# Shaping a nanobody against a DUF7660 protein

The target is a DUF7660 domain-containing protein from Flavobacteriaceae, and the sequence here may be just one of its domains. The site is largely helical, mixing charged side chains with aromatic and aliphatic ones.

Target sequence: MINIHSRKEFINFLEGLLKEYPENWENHKMEDFLEAMIRYSDAVQQYYKNTDQGINADEAQWKVFADIIKGASMYE

Starting nanobody: DVQLVESGGGLVQAGGSLRLSCAASGFTFSRAVMYWGRQAPGKGREWVSDIGGLTRRKYYASSVKGRFTISRDNAKNTLYLQMNNLKPEDTALYYCVKKGLKGFPGFTDVWGQGTQVTVSS

All structures and effects on binding here come from computation rather than experiment. Numbering is sequential along each chain, without an antibody scheme.

Of the nanobody's three binding loops, CDR1 starts against target I38, R39 and D42, and CDR2 faces the acidic E31, D32 and E35. CDR3 covers the target from R39 to T51 and reaches Y75 and E76. Each round makes replacements in the running best, initially the starting design.

## Round 1: R to H at position 31, F to V at position 104

What do smaller side chains in CDR1 and CDR3 do? The predicted effect is negative. Binder H31 trades a salt bridge to target D42 for a hydrogen bond. V104 still meets target Y40 and Y47 but misses A43 and V44, probably covering too little of this hydrophobic patch. Hydrogen bonds to target D32 and R39 also disappear.

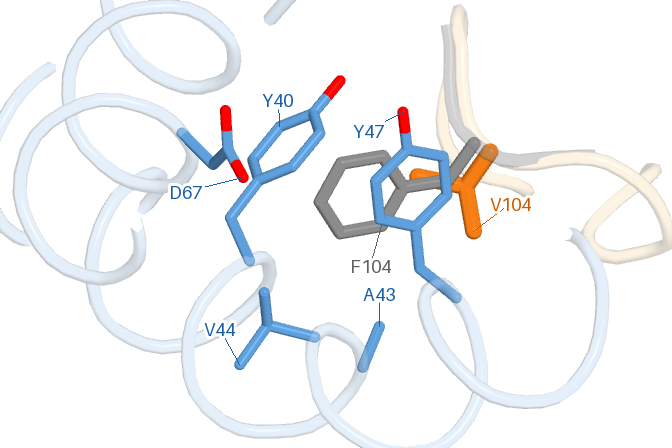
F to V at position 104, with the old side chain gray, the new one orange and target Y40, A43, V44 and Y47 blue. Each close-up shows one of several predicted models, with close polar atoms joined by dashes; the text goes by what most predictions agree on, which may be fewer bonds.

## Round 2: R to E at position 31, G to E at position 100

Do acids suit CDR1 and CDR3? The pair is computed to be unfavorable, and the nanobody cannot be reliably placed. Binder E31 may repel target D42, the arginine's former partner, while E100 may crowd a backbone hydrogen bond to target R39.

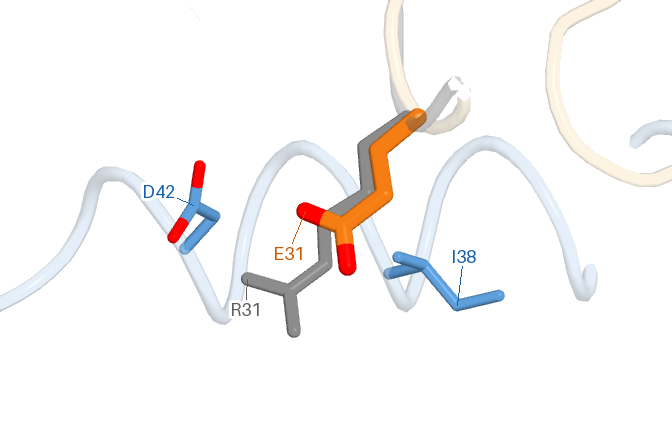
R to E at position 31, overlaid on the earlier pose beside target I38 and D42.

## Round 3: V to G at position 33, P to E at position 105

How much do this CDR1 valine and CDR3 proline matter? Predicted binding is about the same without them. Packing against target R39 and Y47 fades, but binder E105 keeps the backbone hydrogen bond to target N50, and binder F107 picks up Y47, perhaps compensating.

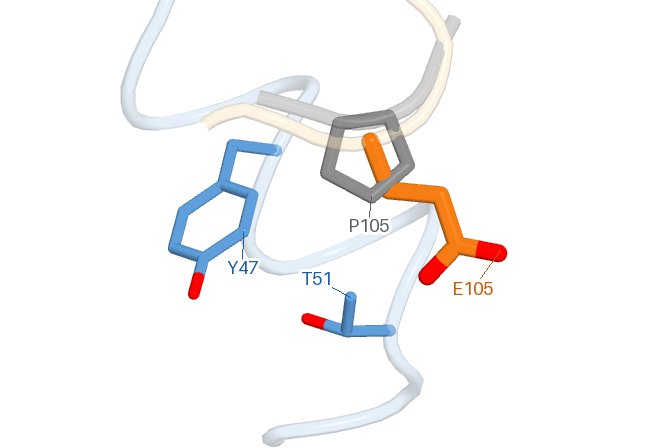
P to E at position 105, near target Y47 and T51.

## Round 4: V to I at position 33, R to G at position 56

What if CDR1 gains a carbon and CDR2 sheds a charge? The computed effect is neutral. Binder I33 rests on target R39 as valine does, and position 56 has no lasting target contact either way.

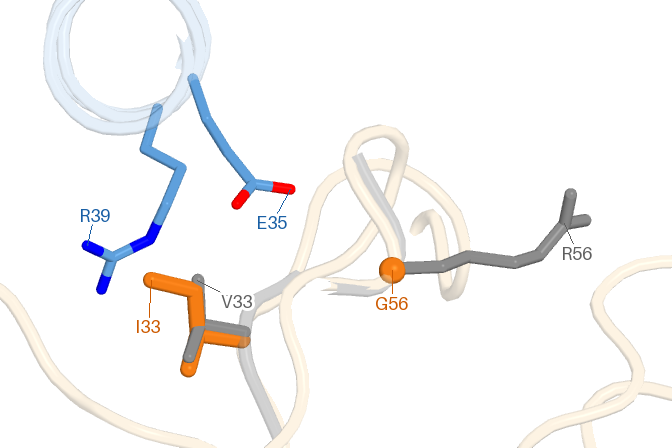
V to I at position 33 and R to G at position 56, with target E35 and R39.

## Round 5: R to L at position 31, F to L at position 107

Can leucine serve in both CDR1 and CDR3? The modelled interface holds level. Binder L31 keeps target I38 but gives up the D42 salt bridge, and L107 shifts from target A43 and Q46 to Y47. New CDR3 contacts with target Y40 and D67 may offset losses at N50 and T51.

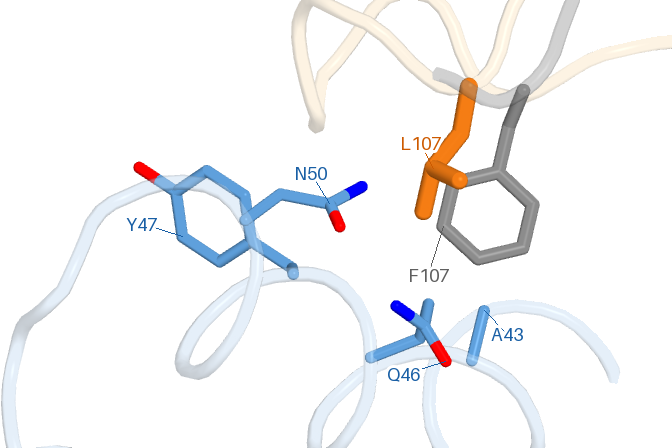
F to L at position 107, among target A43, Q46, Y47 and N50.

## Round 6: L to F at position 54, Y to M at position 59

Does it matter where CDR2 carries a ring? The prediction hardly moves. Binder F54 retains the backbone hydrogen bond to target E35 and adds packing against I38, possibly balancing the bond that position 59 loses to target D32.

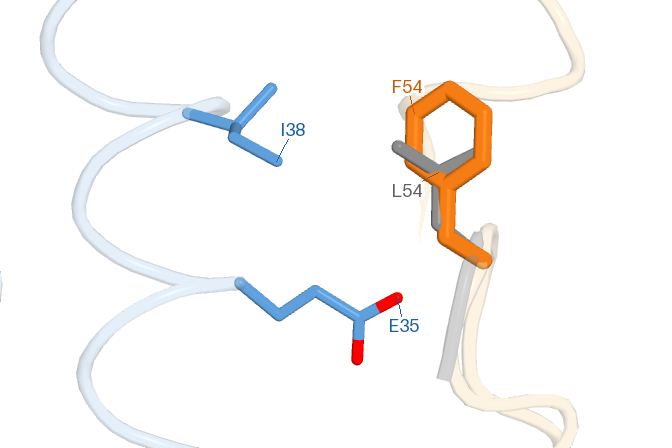
L to F at position 54, beside target E35 and I38.

## Round 7: T to N at position 55, L to W at position 101

How do an amide in CDR2 and a double ring in CDR3 fare? They are predicted to weaken binding greatly, and no dependable arrangement emerges. Tryptophan may be too bulky for leucine's place against target R39 and Y40, and asparagine may disturb threonine's hydrogen bond to target E35.

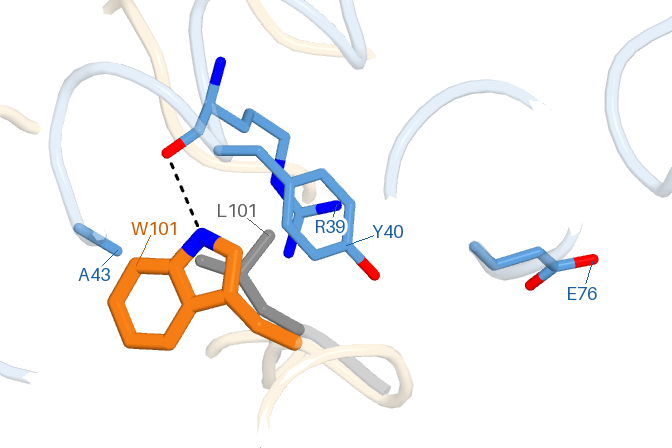
L to W at position 101, with target R39, Y40, A43 and E76.

## Round 8: R to L at position 57, L to M at position 101, G to I at position 103

What comes of these nonpolar replacements in CDR2 and CDR3? The predicted effect is strongly negative, with the binding geometry unresolved. Leucine cannot make binder R57's salt bridges to target E31 and D32, and the other replacements may distort CDR3, but the causes cannot be separated.

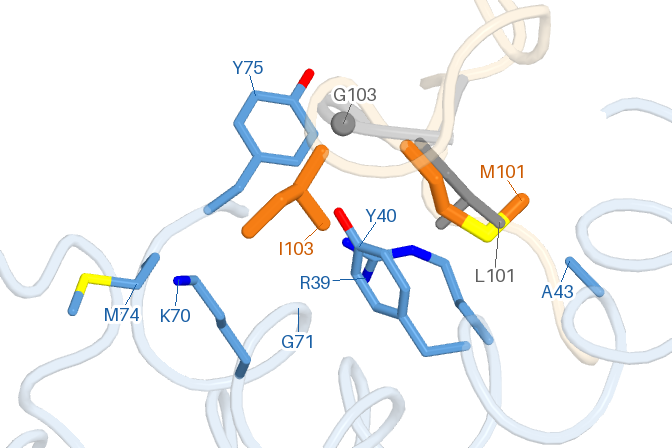
L to M at position 101 and G to I at position 103, near target R39, Y40 and Y75.

## Round 9: T to S at position 55, R to G at position 56

And if two CDR2 neighbors shrink? Modelled binding is essentially unchanged. Serine keeps threonine's hydroxyl, so binder S55 still hydrogen bonds to target E35 while touching E31. Binder G56 only brushes the target.

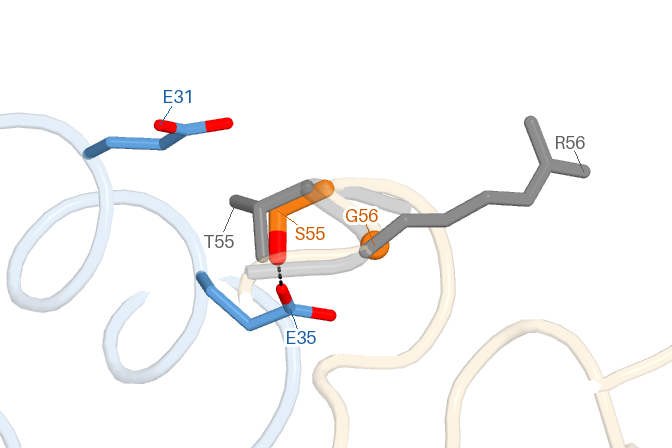
T to S at position 55 and R to G at position 56, with target E31 and E35.

## Round 10: G to L at position 52, G to H at position 53, K to D at position 99

What happens when CDR2 glycines gain side chains and a CDR3 charge reverses? The modelled interface deteriorates sharply, leaving the docking uncertain. Added bulk may disrupt binder G53's backbone hydrogen bond to target E35, and aspartate could repel target E76, the lysine's salt-bridge partner.

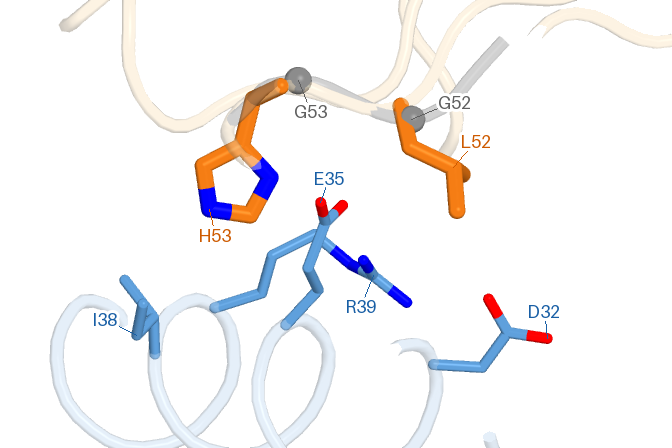
G to L at position 52 and G to H at position 53, near target D32, E35, I38 and R39.

## Round 11: R to Y at position 31, G to K at position 52

What about a ring in CDR1 with a positive charge in CDR2? This is computed to be favorable and displaces the starting design as the running best. The contacts do not readily say why. Binder Y31 lies against target I38 and D42, but the salt bridge goes, as do hydrogen bonds to target D32 and R39, and binder K52 sits near the like charge of R39.

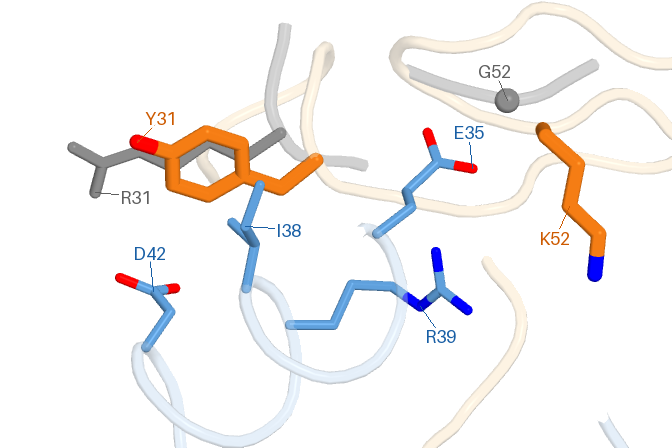
R to Y at position 31 and G to K at position 52, with target E35, I38, R39 and D42.

## Round 12: V to I at position 33, K to P at position 102

Does isoleucine in CDR1 with a rigid proline in CDR3 shift anything? Predicted binding stays level, so neither is kept. Binder I33 adds target E76, and P102 preserves the backbone hydrogen bond to target Y40 and the packing against Y75, which apparently need no lysine.

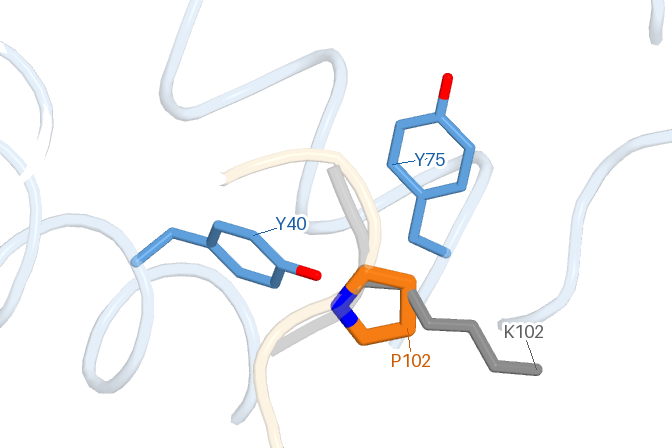
K to P at position 102, beside target Y40 and Y75.

## Round 13: Y to F at position 31, K to G at position 52, F to L at position 107

What follows from trimming a side chain in each loop? The combination is predicted to weaken binding. Binder F31 keeps tyrosine's partners, but G52 scarcely reaches the target and L107 only grazes target A43, Q46 and Y47. Lost packing may contribute, though the same leucine is tolerated in round 5, which casts suspicion on removing the lysine.

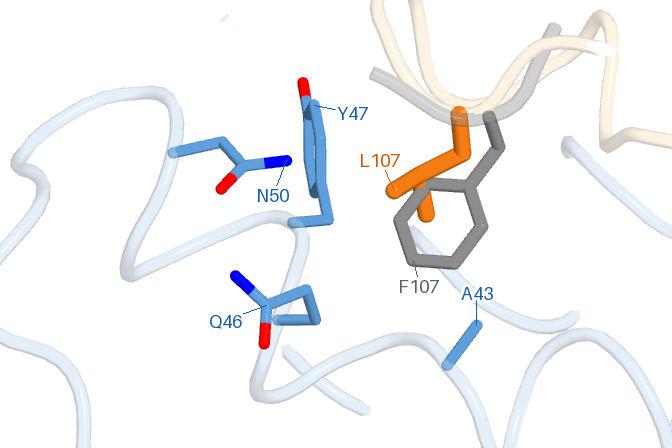
F to L at position 107, with target A43, Q46, Y47 and N50.

## Round 14: V to I at position 33, Y to K at position 59

How does the CDR1 isoleucine do alongside another CDR2 lysine? The modelled interface improves, and both join the running best. Binder I33 spans target R39 and E76, while binder K52 leaves R39's vicinity and forms a salt bridge with target D32. Since I33 brings no gain in earlier pairings, K59 may help indirectly, despite having no persistent contact here.

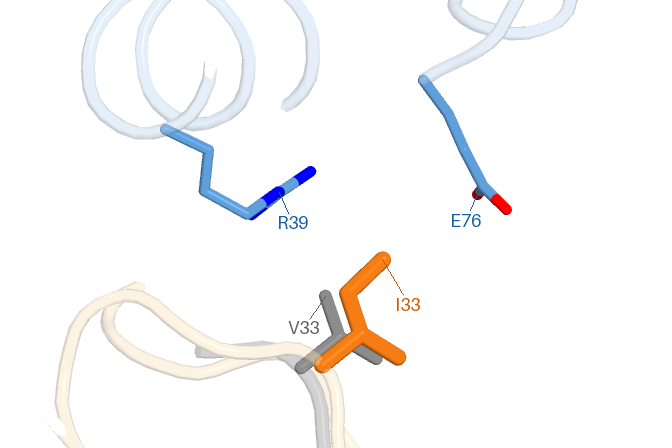
V to I at position 33, beside target R39 and E76.

## Round 15: K to G at position 52, L to I at position 101

What if CDR2 regains a glycine and CDR3 takes leucine's isomer? The result is computed to be highly unfavorable. Binder I101 still meets target R39 and Y40, but the salt bridge to target D32 vanishes, and binder I33 loses target E76. The missing lysine is a plausible cause, although isoleucine's different branching may also cost something.

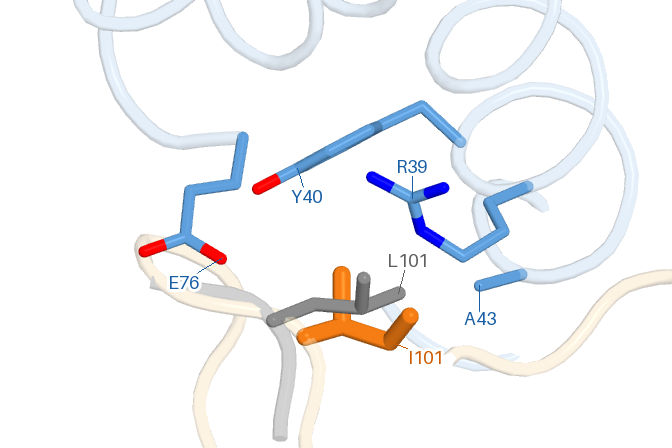
L to I at position 101, among target R39, Y40, A43 and E76.

## Round 16: A to Y at position 32, K to H at position 99, G to T at position 106

How do new hydroxyls in CDR1 and CDR3 weigh against exchanging a lysine? The predicted effect is positive, and all three replacements carry forward. From positions that previously only skim the target, binder Y32 leans on target R39 and hydrogen bonds to D42, and T106 hydrogen bonds to target N50. These gains seem to outweigh losing K99's salt bridge to target E76 and P105's contacts with target N50 and T51.

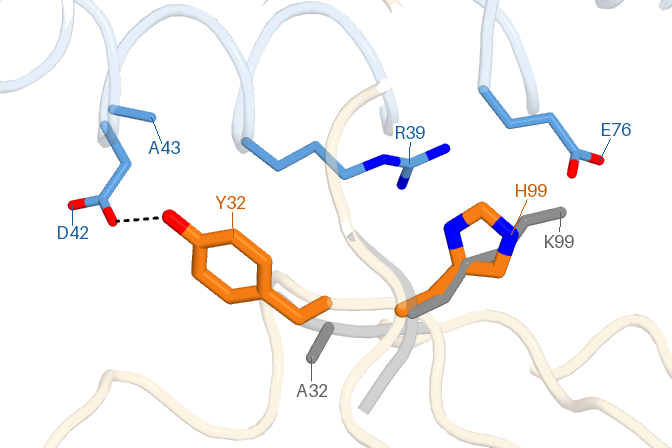
A to Y at position 32 and K to H at position 99, with target R39, D42, A43 and E76.

## Round 17: Y to R at position 31, T to R at position 55, K to V at position 102

Do arginines in CDR1 and CDR2, with valine in CDR3, suit the site? They are predicted to weaken binding substantially. Binder R31 recovers its salt bridge to target D42, and V102 keeps target Y75, but R55 loses the hydrogen bonds to target E35. Opposite charge seems a poor substitute for a small, well-placed hydroxyl, though this replacement is not tested alone.

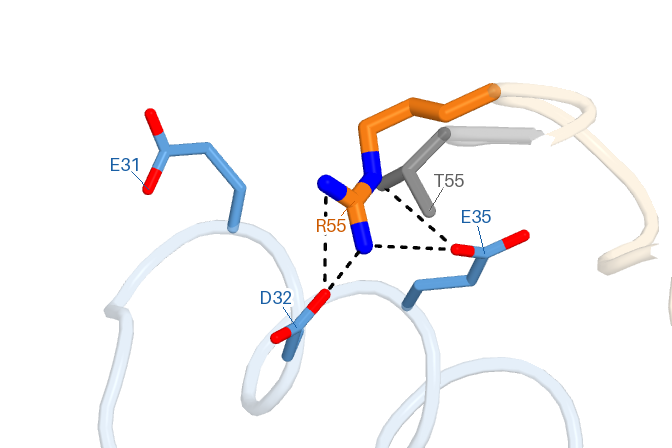
T to R at position 55, near target E31, D32 and E35.

## Round 18: I to L at position 33, L to F at position 101, P to N at position 105

What does reshaping nonpolar positions in CDR1 and CDR3 bring? The modelled interface deteriorates markedly. Binder F101 adds target A43, but L33 loses target R39 and nearly all contact with E76, and N105 lets go of target Y47. The larger ring may displace its neighbors.

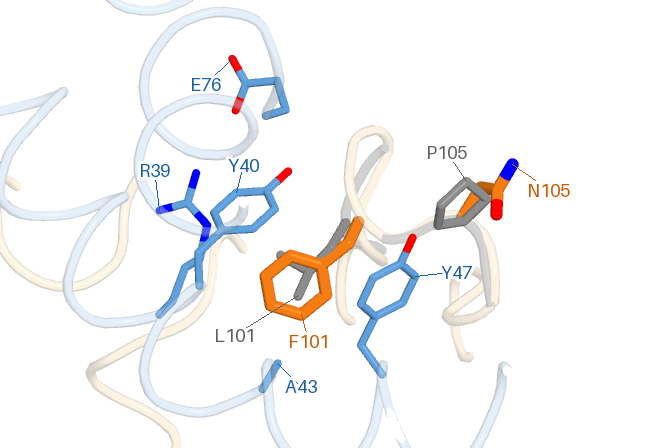
L to F at position 101 and P to N at position 105, with target R39, Y40, A43 and Y47.

## The final design

The overall best comes from round 16 and includes the replacements from rounds 11 and 14. Its predicted binding is far better than the starting design's, and its interface is modelled with confidence.

Final nanobody: DVQLVESGGGLVQAGGSLRLSCAASGFTFSYYIMYWGRQAPGKGREWVSDIKGLTRRKKYASSVKGRFTISRDNAKNTLYLQMNNLKPEDTALYYCVKHGLKGFPTFTDVWGQGTQVTVSS

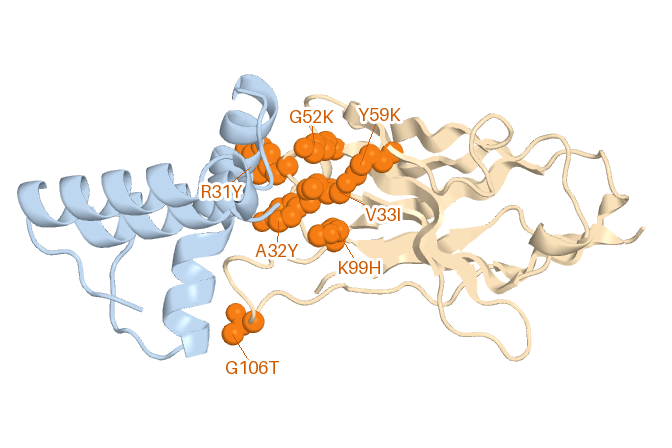
The final complex, with the target pale blue, the binder pale orange and side chains that differ from the start as orange spheres.

## What this target wants

Because replacements come in groups, preferences at single positions remain inferences. Facing target E31, D32 and E35, the predictions favor positive binder residues at 52 and 57, a small hydroxyl at 55, and backbone hydrogen bonds from 53 and 54. Binder K59 supplies a salt bridge to target E76 in the final model.

Around target I38, R39 and D42, they favor tyrosines at binder positions 31 and 32, with isoleucine at 33. Along target Y40 to N50, they favor leucine at 101, phenylalanines at 104 and 107, and a hydrogen-bonding threonine at 106.

The predictions argue against acids at binder positions 31, 99 and 100, larger side chains at 53 and 55, a smaller one at 104, and removing the charge at 52 or 57. Leucine 101 also looks best left alone, since every variant replacing it is computed to bind far more weakly.